# Side-chain swaps in a nanobody against a phosphohexomutase C-terminal domain

A site that combines an exposed strand edge, nonpolar side chains and charged groups poses a mixed chemical problem: a binder must cover the greasy surface while replacing the hydrogen bonds that polar groups make with water. Here the site belongs to an alpha-D-phosphohexomutase C-terminal domain-containing protein from Pseudomonas syringae, and the binder is a 125-residue nanobody. All structures and binding outcomes below are computed predictions, not measurements.

Target sequence: MTDVTKFSIIEALEKDAQWGDAKLTTIDGVRVDYPKGWGLVRASNTTPVLVLRFEAETQAELERIQGVFHAELKKVAPDLDLPF

Starting nanobody: DVQLVESGGGLVQPGGSLRLSCAASGRTSSIAVMGWFRQAPGKEREFVVAISSGVAVEDAVSLEGRFTISRDNAKNTVYLQINSLRPEDTAVYYCASSDRRNRGNYYDAKYYDYWGQGTLVTVSS

Folding the sequences together gives this model.
Amino acid sequence: MTDVTKFSIIEALEKDAQWGDAKLTTIDGVRVDYPKGWGLVRASNTTPVLVLRFEAETQAELERIQGVFHAELKKVAPDLDLPF
Amino acid sequence: DVQLVESGGGLVQPGGSLRLSCAASGRTSSIAVMGWFRQAPGKEREFVVAISSGVAVEDAVSLEGRFTISRDNAKNTVYLQINSLRPEDTAVYYCASSDRRNRGNYYDAKYYDYWGQGTLVTVSS
């Protein structure tokens, strides 16, 4: 992944991703808050790396949020290798 | 087979920083995911962060952005920068790798097939 590619992925998510019933914060990447959990994707400033964080009240909700991020990231970057 | 060697642990005061390294050797082209785990005295090993070729997932609850992962692909080395260290961060830090490229249980130690011997981080109280 290049520095240009990581920022273009964030921009595409901000414009095109469908997060459902969620509150978005786009100051540094995309933070998506659901009633019982949240996810974040941002571009690292020092490396060509996207950084994700997830938290949820239950394992099932955690996996659901990860699935949404997986699907939306694959839509904008089909070749992206995700650890989740 | 893959060999993993951690380094960079030591004794540090609260609020300080450390940079841990994990150098991979052997069949490094087969590595799909590398991860960092830690084990505090008397506790079970817990997930810290995992990275694929360009995407990292961090444990958000316990780390609150104090840990930054990076990698040097030419050296097959990942780094873990730990900032604002707290006594609760005292643990042996382990590097691990998995050859599996499918969506998996990256937070689960059983997902990883190769492990380093660990590097001790001690934060004085």

Numbering is sequential along each chain and follows no antibody scheme. In the starting model, binder residues 54, 56 and 58 in the CDR2 loop pair with the backbone of target Leu50 and Leu52. The CDR3 loop reaches a target helix and the terminal Pro83 and Phe84. Each step applies one or two swaps to the baseline, the best design so far.

## Step 1: Gly54Leu/Val57Met

Binder Gly54 pairs with the backbone of target Leu50, while binder Val57 rests against target Phe54, Pro83 and Phe84. In this variant, the predicted interaction is weakened. The leucine keeps the pairing and reaches target Met1, but the methionine loses target Phe54. That loss may contribute, although neither swap is tested alone.

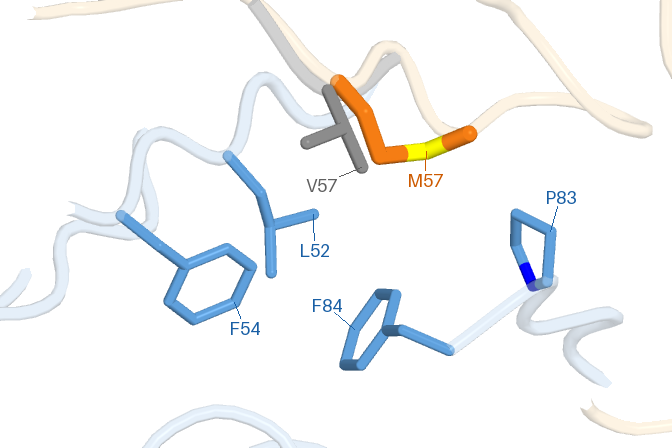
Val57Met beside target Leu52, Phe54, Pro83 and Phe84, with the old side chain gray, the new one orange and target residues blue. Each close-up shows one of several predicted models, with close polar atoms joined by dashes; only those that persist from model to model count as bonds in the text.

## Step 2: Ala56Ile/Val57Ile

Binder Ala56 hydrogen-bonds to the backbone of target Leu50 and Leu52, and binder Val57 meets target Phe54, Pro83 and Phe84. Set against the baseline, the variant's computed binding is inferior. Binder Ile56 adds contact with target Val49 and Val51, but binder Ile57 only grazes the surface, and binder Ser52 loses its bond to target Asp81. The added bulk probably disturbs the seating of CDR2.

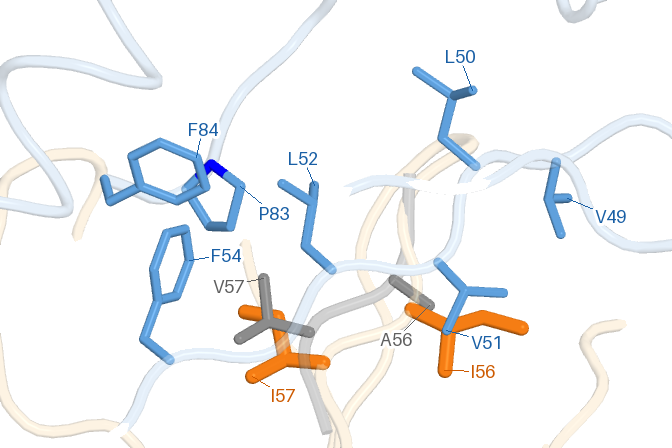
Ala56Ile/Val57Ile beside target Val49 to Leu52, Phe54, Pro83 and Phe84.

## Step 3: Ser52Gly

Binder Ser52 hydrogen-bonds to the backbone of target Asp81 and touches target Pro83. The change is predicted to hurt binding. Glycine loses the bond and hardly reaches either residue, suggesting that the small hydroxyl side chain helps anchor the loop.

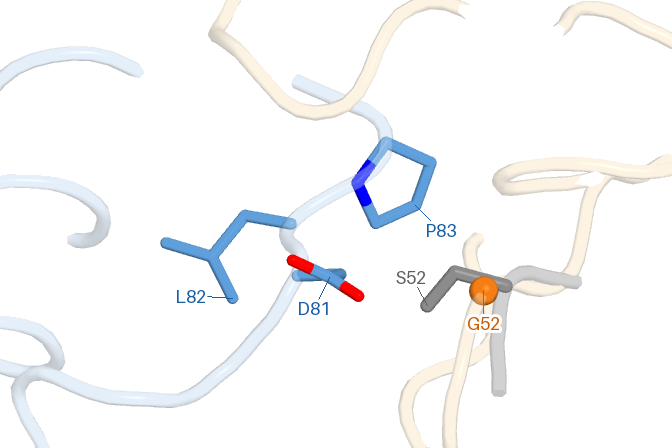
Ser52Gly beside target Asp81, Leu82 and Pro83.

## Step 4: Gly54Asn/Lys110Glu

Binder Gly54 offers only its backbone to target Leu50, and binder Lys110 has no lasting target contact. With these swaps, modelled binding improves, and both enter the baseline. The asparagine retains the pairing, touches target Met1 and Leu80, and hydrogen-bonds to the backbone of target Asp81. These contacts are a plausible cause, but the glutamate could contribute through charge despite making no steady contact.

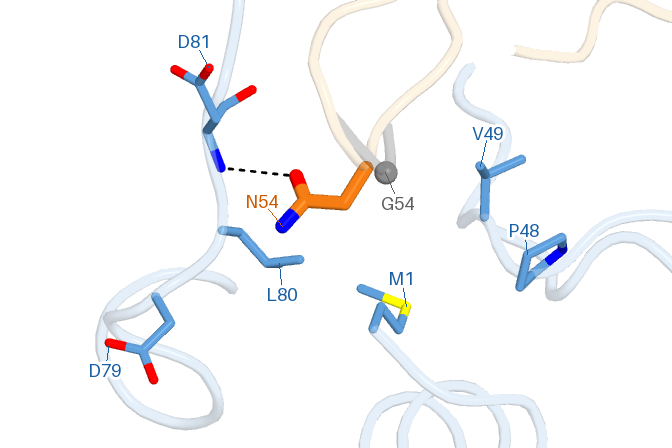
Gly54Asn beside target Met1, Pro48, Val49, Leu80 and Asp81.

## Step 5: Arg103Trp

Binder Arg103, in CDR3, hydrogen-bonds to target His70 and lies against it and target Phe84. The likely effect of the swap is weaker predicted binding. Tryptophan contacts target Pro83 instead, which apparently does not compensate for losing arginine's long polar reach to the helix.

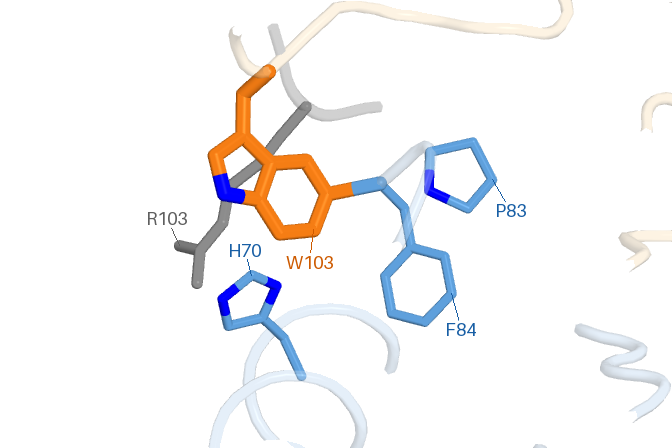
Arg103Trp beside target His70, Pro83 and Phe84.

## Step 6: Val55Met/Ala56Phe

Binder Val55 sits among target Leu52, Leu80, Leu82 and Pro83, while binder Ala56 pairs with the target strand. In this variant, the predicted interaction is greatly weakened. No reliable bound arrangement emerges. The larger side chains may keep the backbones too far apart to pair.

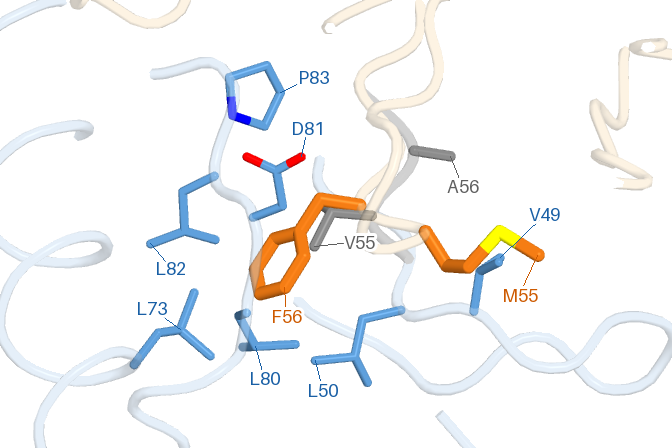
Val55Met/Ala56Phe laid onto the earlier design's pose, beside target Val49, Leu50, Leu73 and Leu80 to Pro83.

## Step 7: Ser52Lys/Ala56Met

Binder Ser52 bonds to the backbone of target Asp81, and binder Ala56 to that of target Leu50 and Leu52. Against the baseline, computed binding is far inferior. The lysine forms a salt bridge with target Asp81 and the methionine touches target Val51, but binder residues 52 and 54 both lose their bonds to the Asp81 backbone. Pairing charges seems a poor substitute for that close fit.

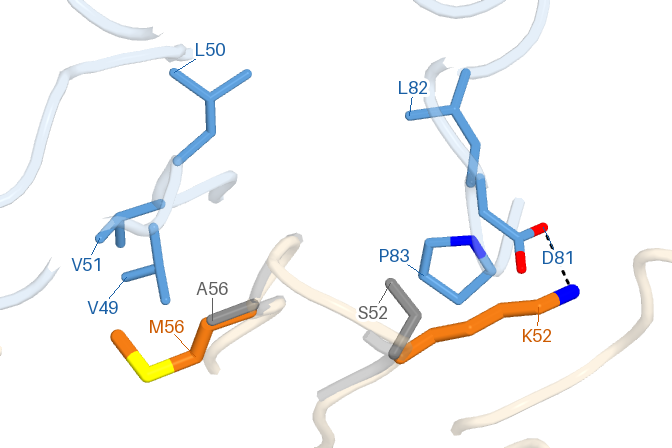
Ser52Lys/Ala56Met beside target Val49 to Val51 and Asp81 to Pro83.

## Step 8: Ala32Val

Binder Ala32, in CDR1, only brushes target Asp81. The change hurts predicted binding. Valine finds no steady partner, while binder Asn54 loses target Leu80 and Asp81. An indirect effect on CDR2 is possible, but the contacts give no clear explanation.

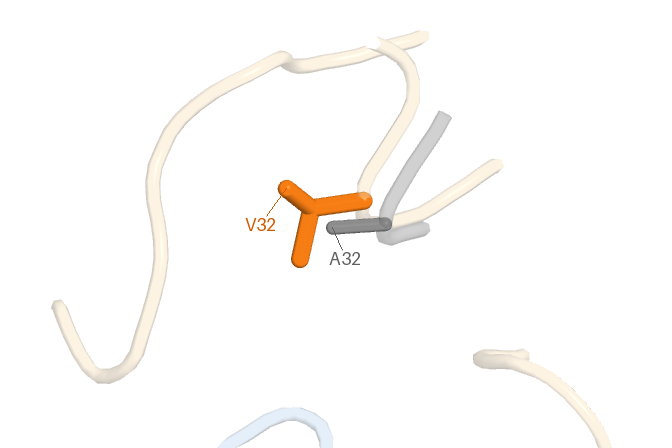
Ala32Val, with no target residue close enough to be drawn.

## Step 9: Tyr106Gln

Binder Tyr106, in CDR3, hydrogen-bonds to target Gln66 and covers target Pro83 and Phe84. With this swap, modelled binding worsens. Glutamine only skims those residues, and its polar amide is probably a poor match for the nonpolar rings of the target's tail.

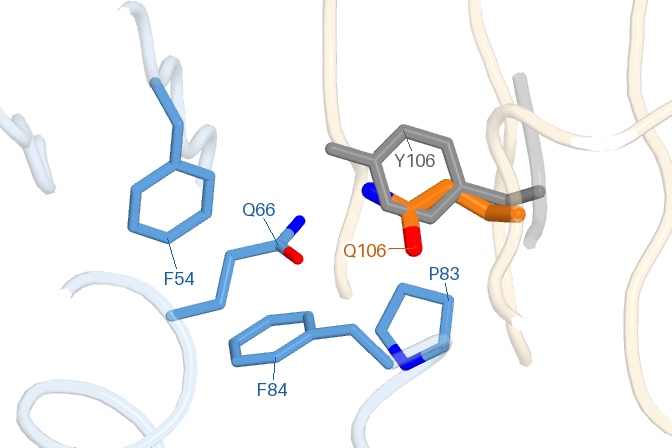
Tyr106Gln beside target Phe54, Gln66, Pro83 and Phe84.

## Step 10: Arg103Leu

Binder Arg103 spans target His70 and Phe84, hydrogen-bonding to the histidine. The expected effect of the swap is weaker binding. Leucine makes only glancing contact with target Pro83. Together with the tryptophan result, this suggests that the position favors a long hydrogen-bond donor over hydrophobic bulk.

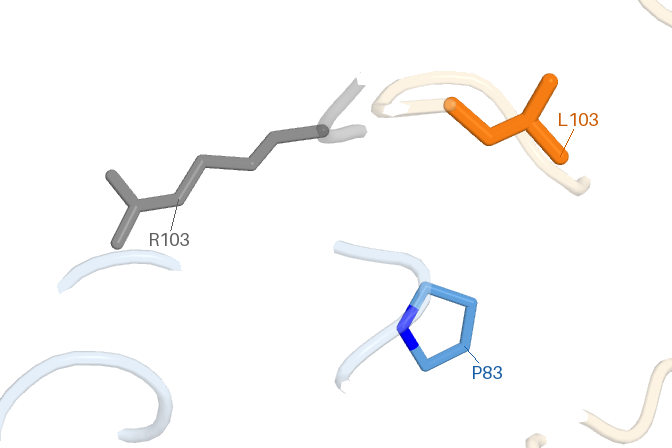
Arg103Leu beside target Pro83, with the old binder laid onto the new pose.

## Step 11: Ile51Phe/Ser53Lys

In CDR2, binder Ile51 and Ser53 lightly touch target Val49 and Asp81, respectively. In this variant, the predicted interaction is weakened. Each new side chain meets its partner more fully, but binder Asn54 trades target Leu80 and Asp81 for a bond to the backbone of target Pro48. The local gains may come at the expense of the loop's overall fit.

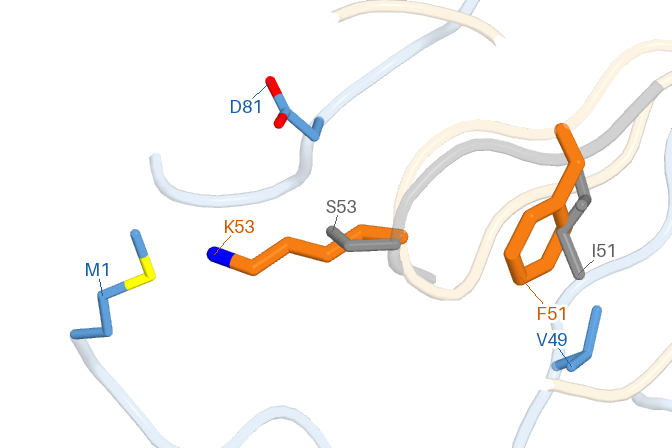
Ile51Phe/Ser53Lys beside target Met1, Val49 and Asp81.

## Step 12: Asn54His

Binder Asn54 touches target Met1 and Leu80 and bonds to the backbone of target Leu50 and Asp81. Compared with the baseline, computed binding is inferior. Histidine keeps the strand pairing and bonds to the backbone of target Pro48, but gives up the other contacts. Its ring may be too large for this niche.

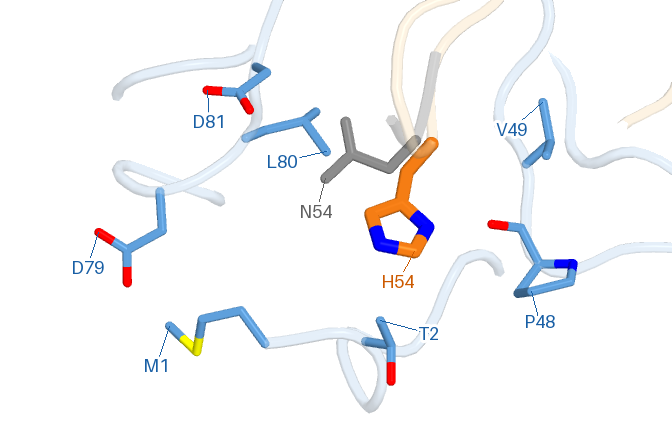
Asn54His beside target Met1, Pro48, Val49, Leu80 and Asp81.

## Step 13: Asn54Leu/Tyr107Glu

Binder Asn54 links target Leu50 and Asp81, while binder Tyr107, in CDR3, hydrogen-bonds to target Gln59 and leans on target Leu62. The change is predicted to hurt binding severely. The model cannot place the binder with confidence, perhaps because both loops lose useful side chains at once.

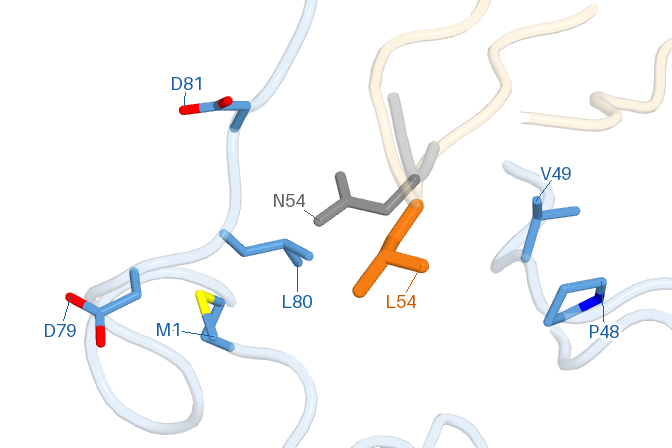
Asn54Leu beside target Met1, Pro48, Val49, Leu80 and Asp81.

## Step 14: Ile51Pro/Ala56Pro

Binder Ile51 grazes target Val49, and binder Ala56 pairs with target Leu50 and Leu52. With these swaps, modelled binding worsens sharply, and no dependable complex is found. Proline lacks the backbone NH needed for strand pairing, a likely problem at binder position 56, although the other proline could also distort the nanobody.

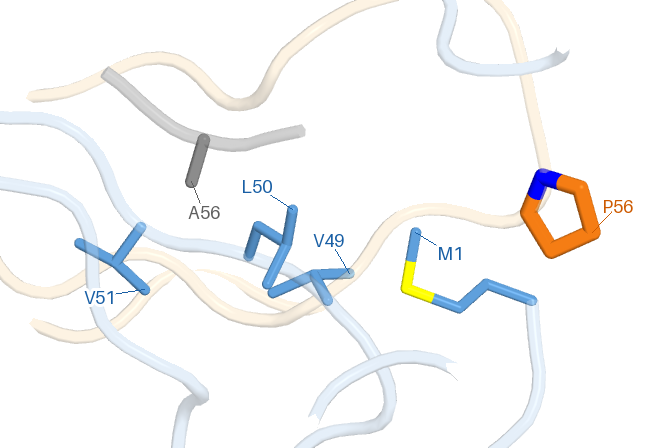
Ala56Pro laid onto the earlier design's pose, beside target Met1 and Val49 to Val51.

## Step 15: Val57Trp/Glu58Thr

Binder Val57 touches target Pro83 and Phe84. Binder Glu58 forms a salt bridge with target Arg42, touches target Val51 and pairs with target Leu52. The expected effect of the swaps is much weaker binding. The binder's placement becomes uncertain, possibly through crowding by tryptophan, loss of the negative charge, or both.

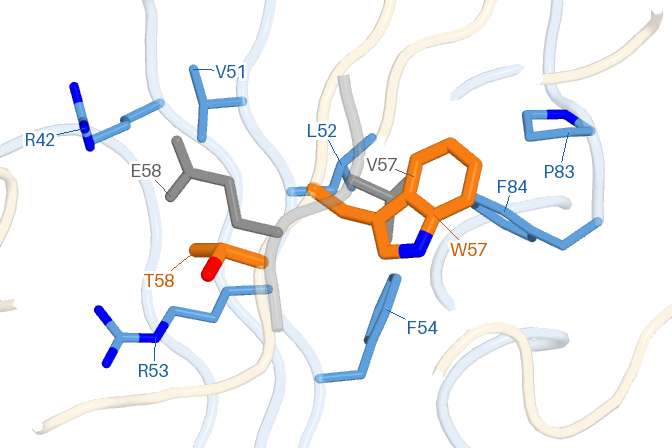
Val57Trp/Glu58Thr beside target Arg42, Val51 to Phe54, Pro83 and Phe84.

## Step 16: Asn54Leu/Tyr107Arg

Binder Asn54 contacts target Met1, Leu50, Leu80 and Asp81, and binder Tyr107 contacts target Gln59 and Leu62. In this variant, the predicted interaction is greatly weakened. Leucine retains only the strand pairing, and arginine scarcely reaches target Leu62. Charge of either sign may suit binder position 107 poorly, but both tests include Asn54Leu, so the cause is unresolved.

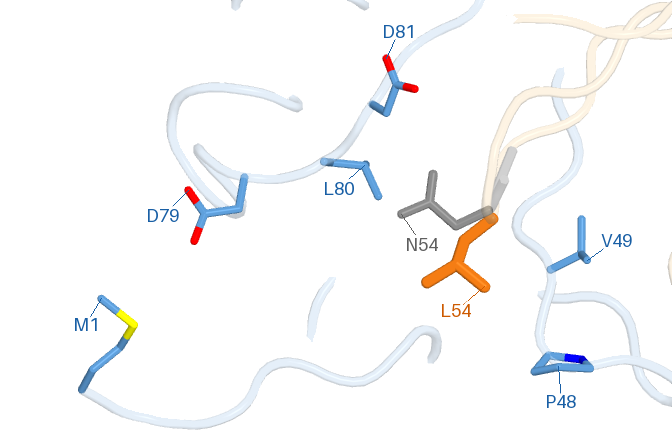
Asn54Leu among target Met1, Pro48, Val49 and Asp79 to Asp81.

## Step 17: Tyr106Leu

Binder Tyr106 bonds to target Gln66 and lies over target Pro83 and Phe84. Set against the baseline, computed binding is superior, and the swap is carried forward. Leucine keeps only target Pro83, which binder Val33 and Ser52 now also touch, and binder Ile51 settles against target Val49. Binder Asn54 loses target Leu80 and Asp81, so those contacts appear dispensable. Glutamine causes similar shifts with the opposite outcome, suggesting that nonpolar contact with target Pro83 matters more here than a hydrogen bond.

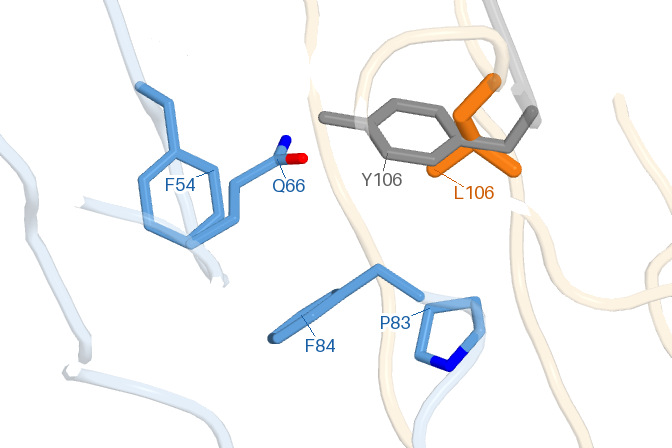
Tyr106Leu beside target Phe54, Gln66, Pro83 and Phe84.

## Step 18: Asn54Ser/Asp108Asn

Binder Asn54 now touches target Met1 and pairs with target Leu50, while binder Asp108 has no persistent target contact. The change is predicted to help binding, and both swaps join the baseline. Serine keeps the same contacts, and binder Asn108 gains none. Elsewhere in CDR3, binder Asn102 gains a backbone bond to target Pro83, and binder Asn105 bonds to target Gln59. Either swap might allow this closer seating.

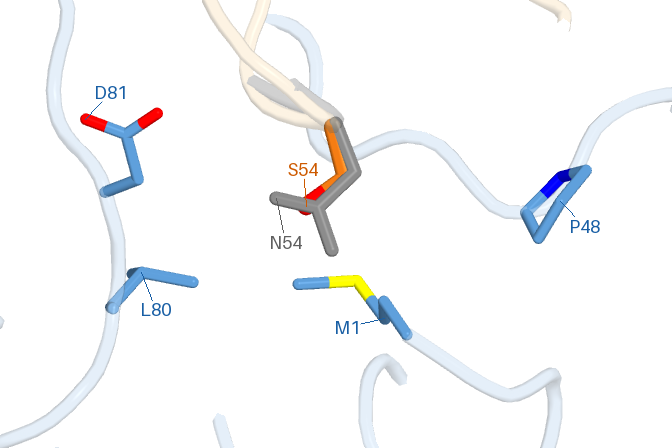
Asn54Ser beside target Met1, Pro48, Leu80 and Asp81.

## Step 19: Arg101Ile

Binder Arg101, in CDR3, forms a salt bridge with target Asp81, bonds to the backbone of target Leu82 and lies along target Leu82 to Phe84. Binding is expected to be about the same, and the baseline keeps arginine. Isoleucine retains target Pro83 and Phe84 but loses the polar links, and binder Ser53 and Asn102 also lose hydrogen bonds. Nonpolar contact may supply much of this position's value, since exposed salt bridges compete with water.

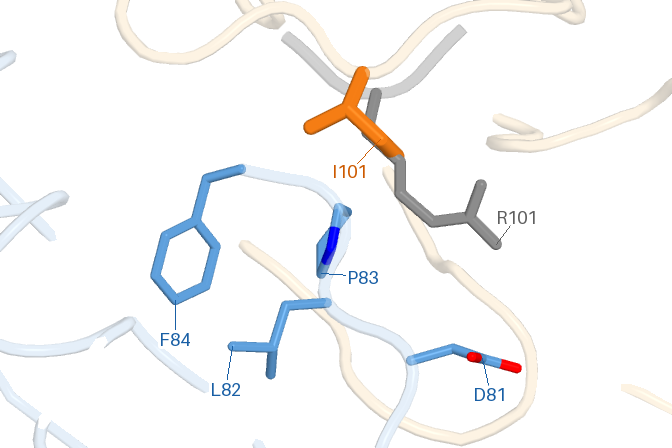
Arg101Ile beside target Asp81, Leu82, Pro83 and Phe84.

## The resulting design: Gly54Ser/Tyr106Leu/Asp108Asn/Lys110Glu

The best design is the baseline from step 18. Its predicted binding is far better than that of the starting nanobody, and its interface is modelled with confidence.

Final sequence: DVQLVESGGGLVQPGGSLRLSCAASGRTSSIAVMGWFRQAPGKEREFVVAISSSVAVEDAVSLEGRFTISRDNAKNTVYLQINSLRPEDTAVYYCASSDRRNRGNLYNAEYYDYWGQGTLVTVSS

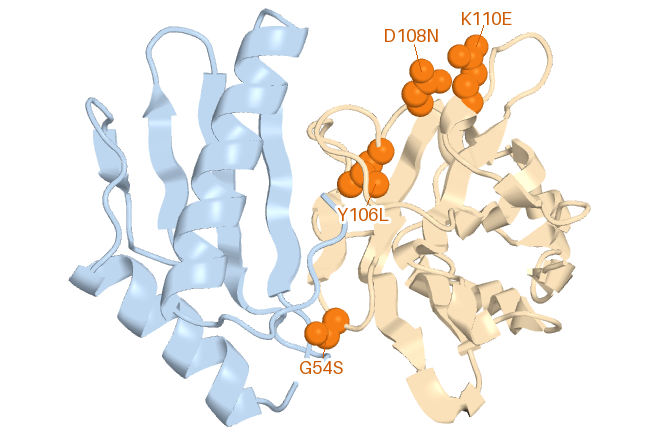
The whole final complex, with the target pale blue, the binder pale orange and side chains that differ from the start as orange spheres.

## What this target wants from a binder

The predictions favor a CDR2 that pairs with target Leu50 and Leu52 through the backbone of binder positions 54, 56 and 58. Compact side chains suit this stretch of the binder: serine at 52 for the backbone of target Asp81, a small polar residue at 54, alanine at 56, and valines at 55 and 57 for the target's hydrophobic surface. Binder Glu58 complements target Arg42 or Arg53, although its contribution is never isolated.

In CDR3, the predictions favor arginine at 103 to reach target His70 and leucine at 106 to cover target Pro83. Binder position 101 accepts arginine or isoleucine, and tyrosine remains the best-supported choice at 107. The swaps at binder positions 108 and 110 lie outside the steady interface, and their separate worth is unknown.

The predictions disfavor bulky residues or proline along the paired strand, glycine at binder position 52, valine at 32, hydrophobic replacements at 103 and glutamine at 106. Most evidence on bulk comes from paired swaps, so it applies to CDR2 as a whole more firmly than to any single position.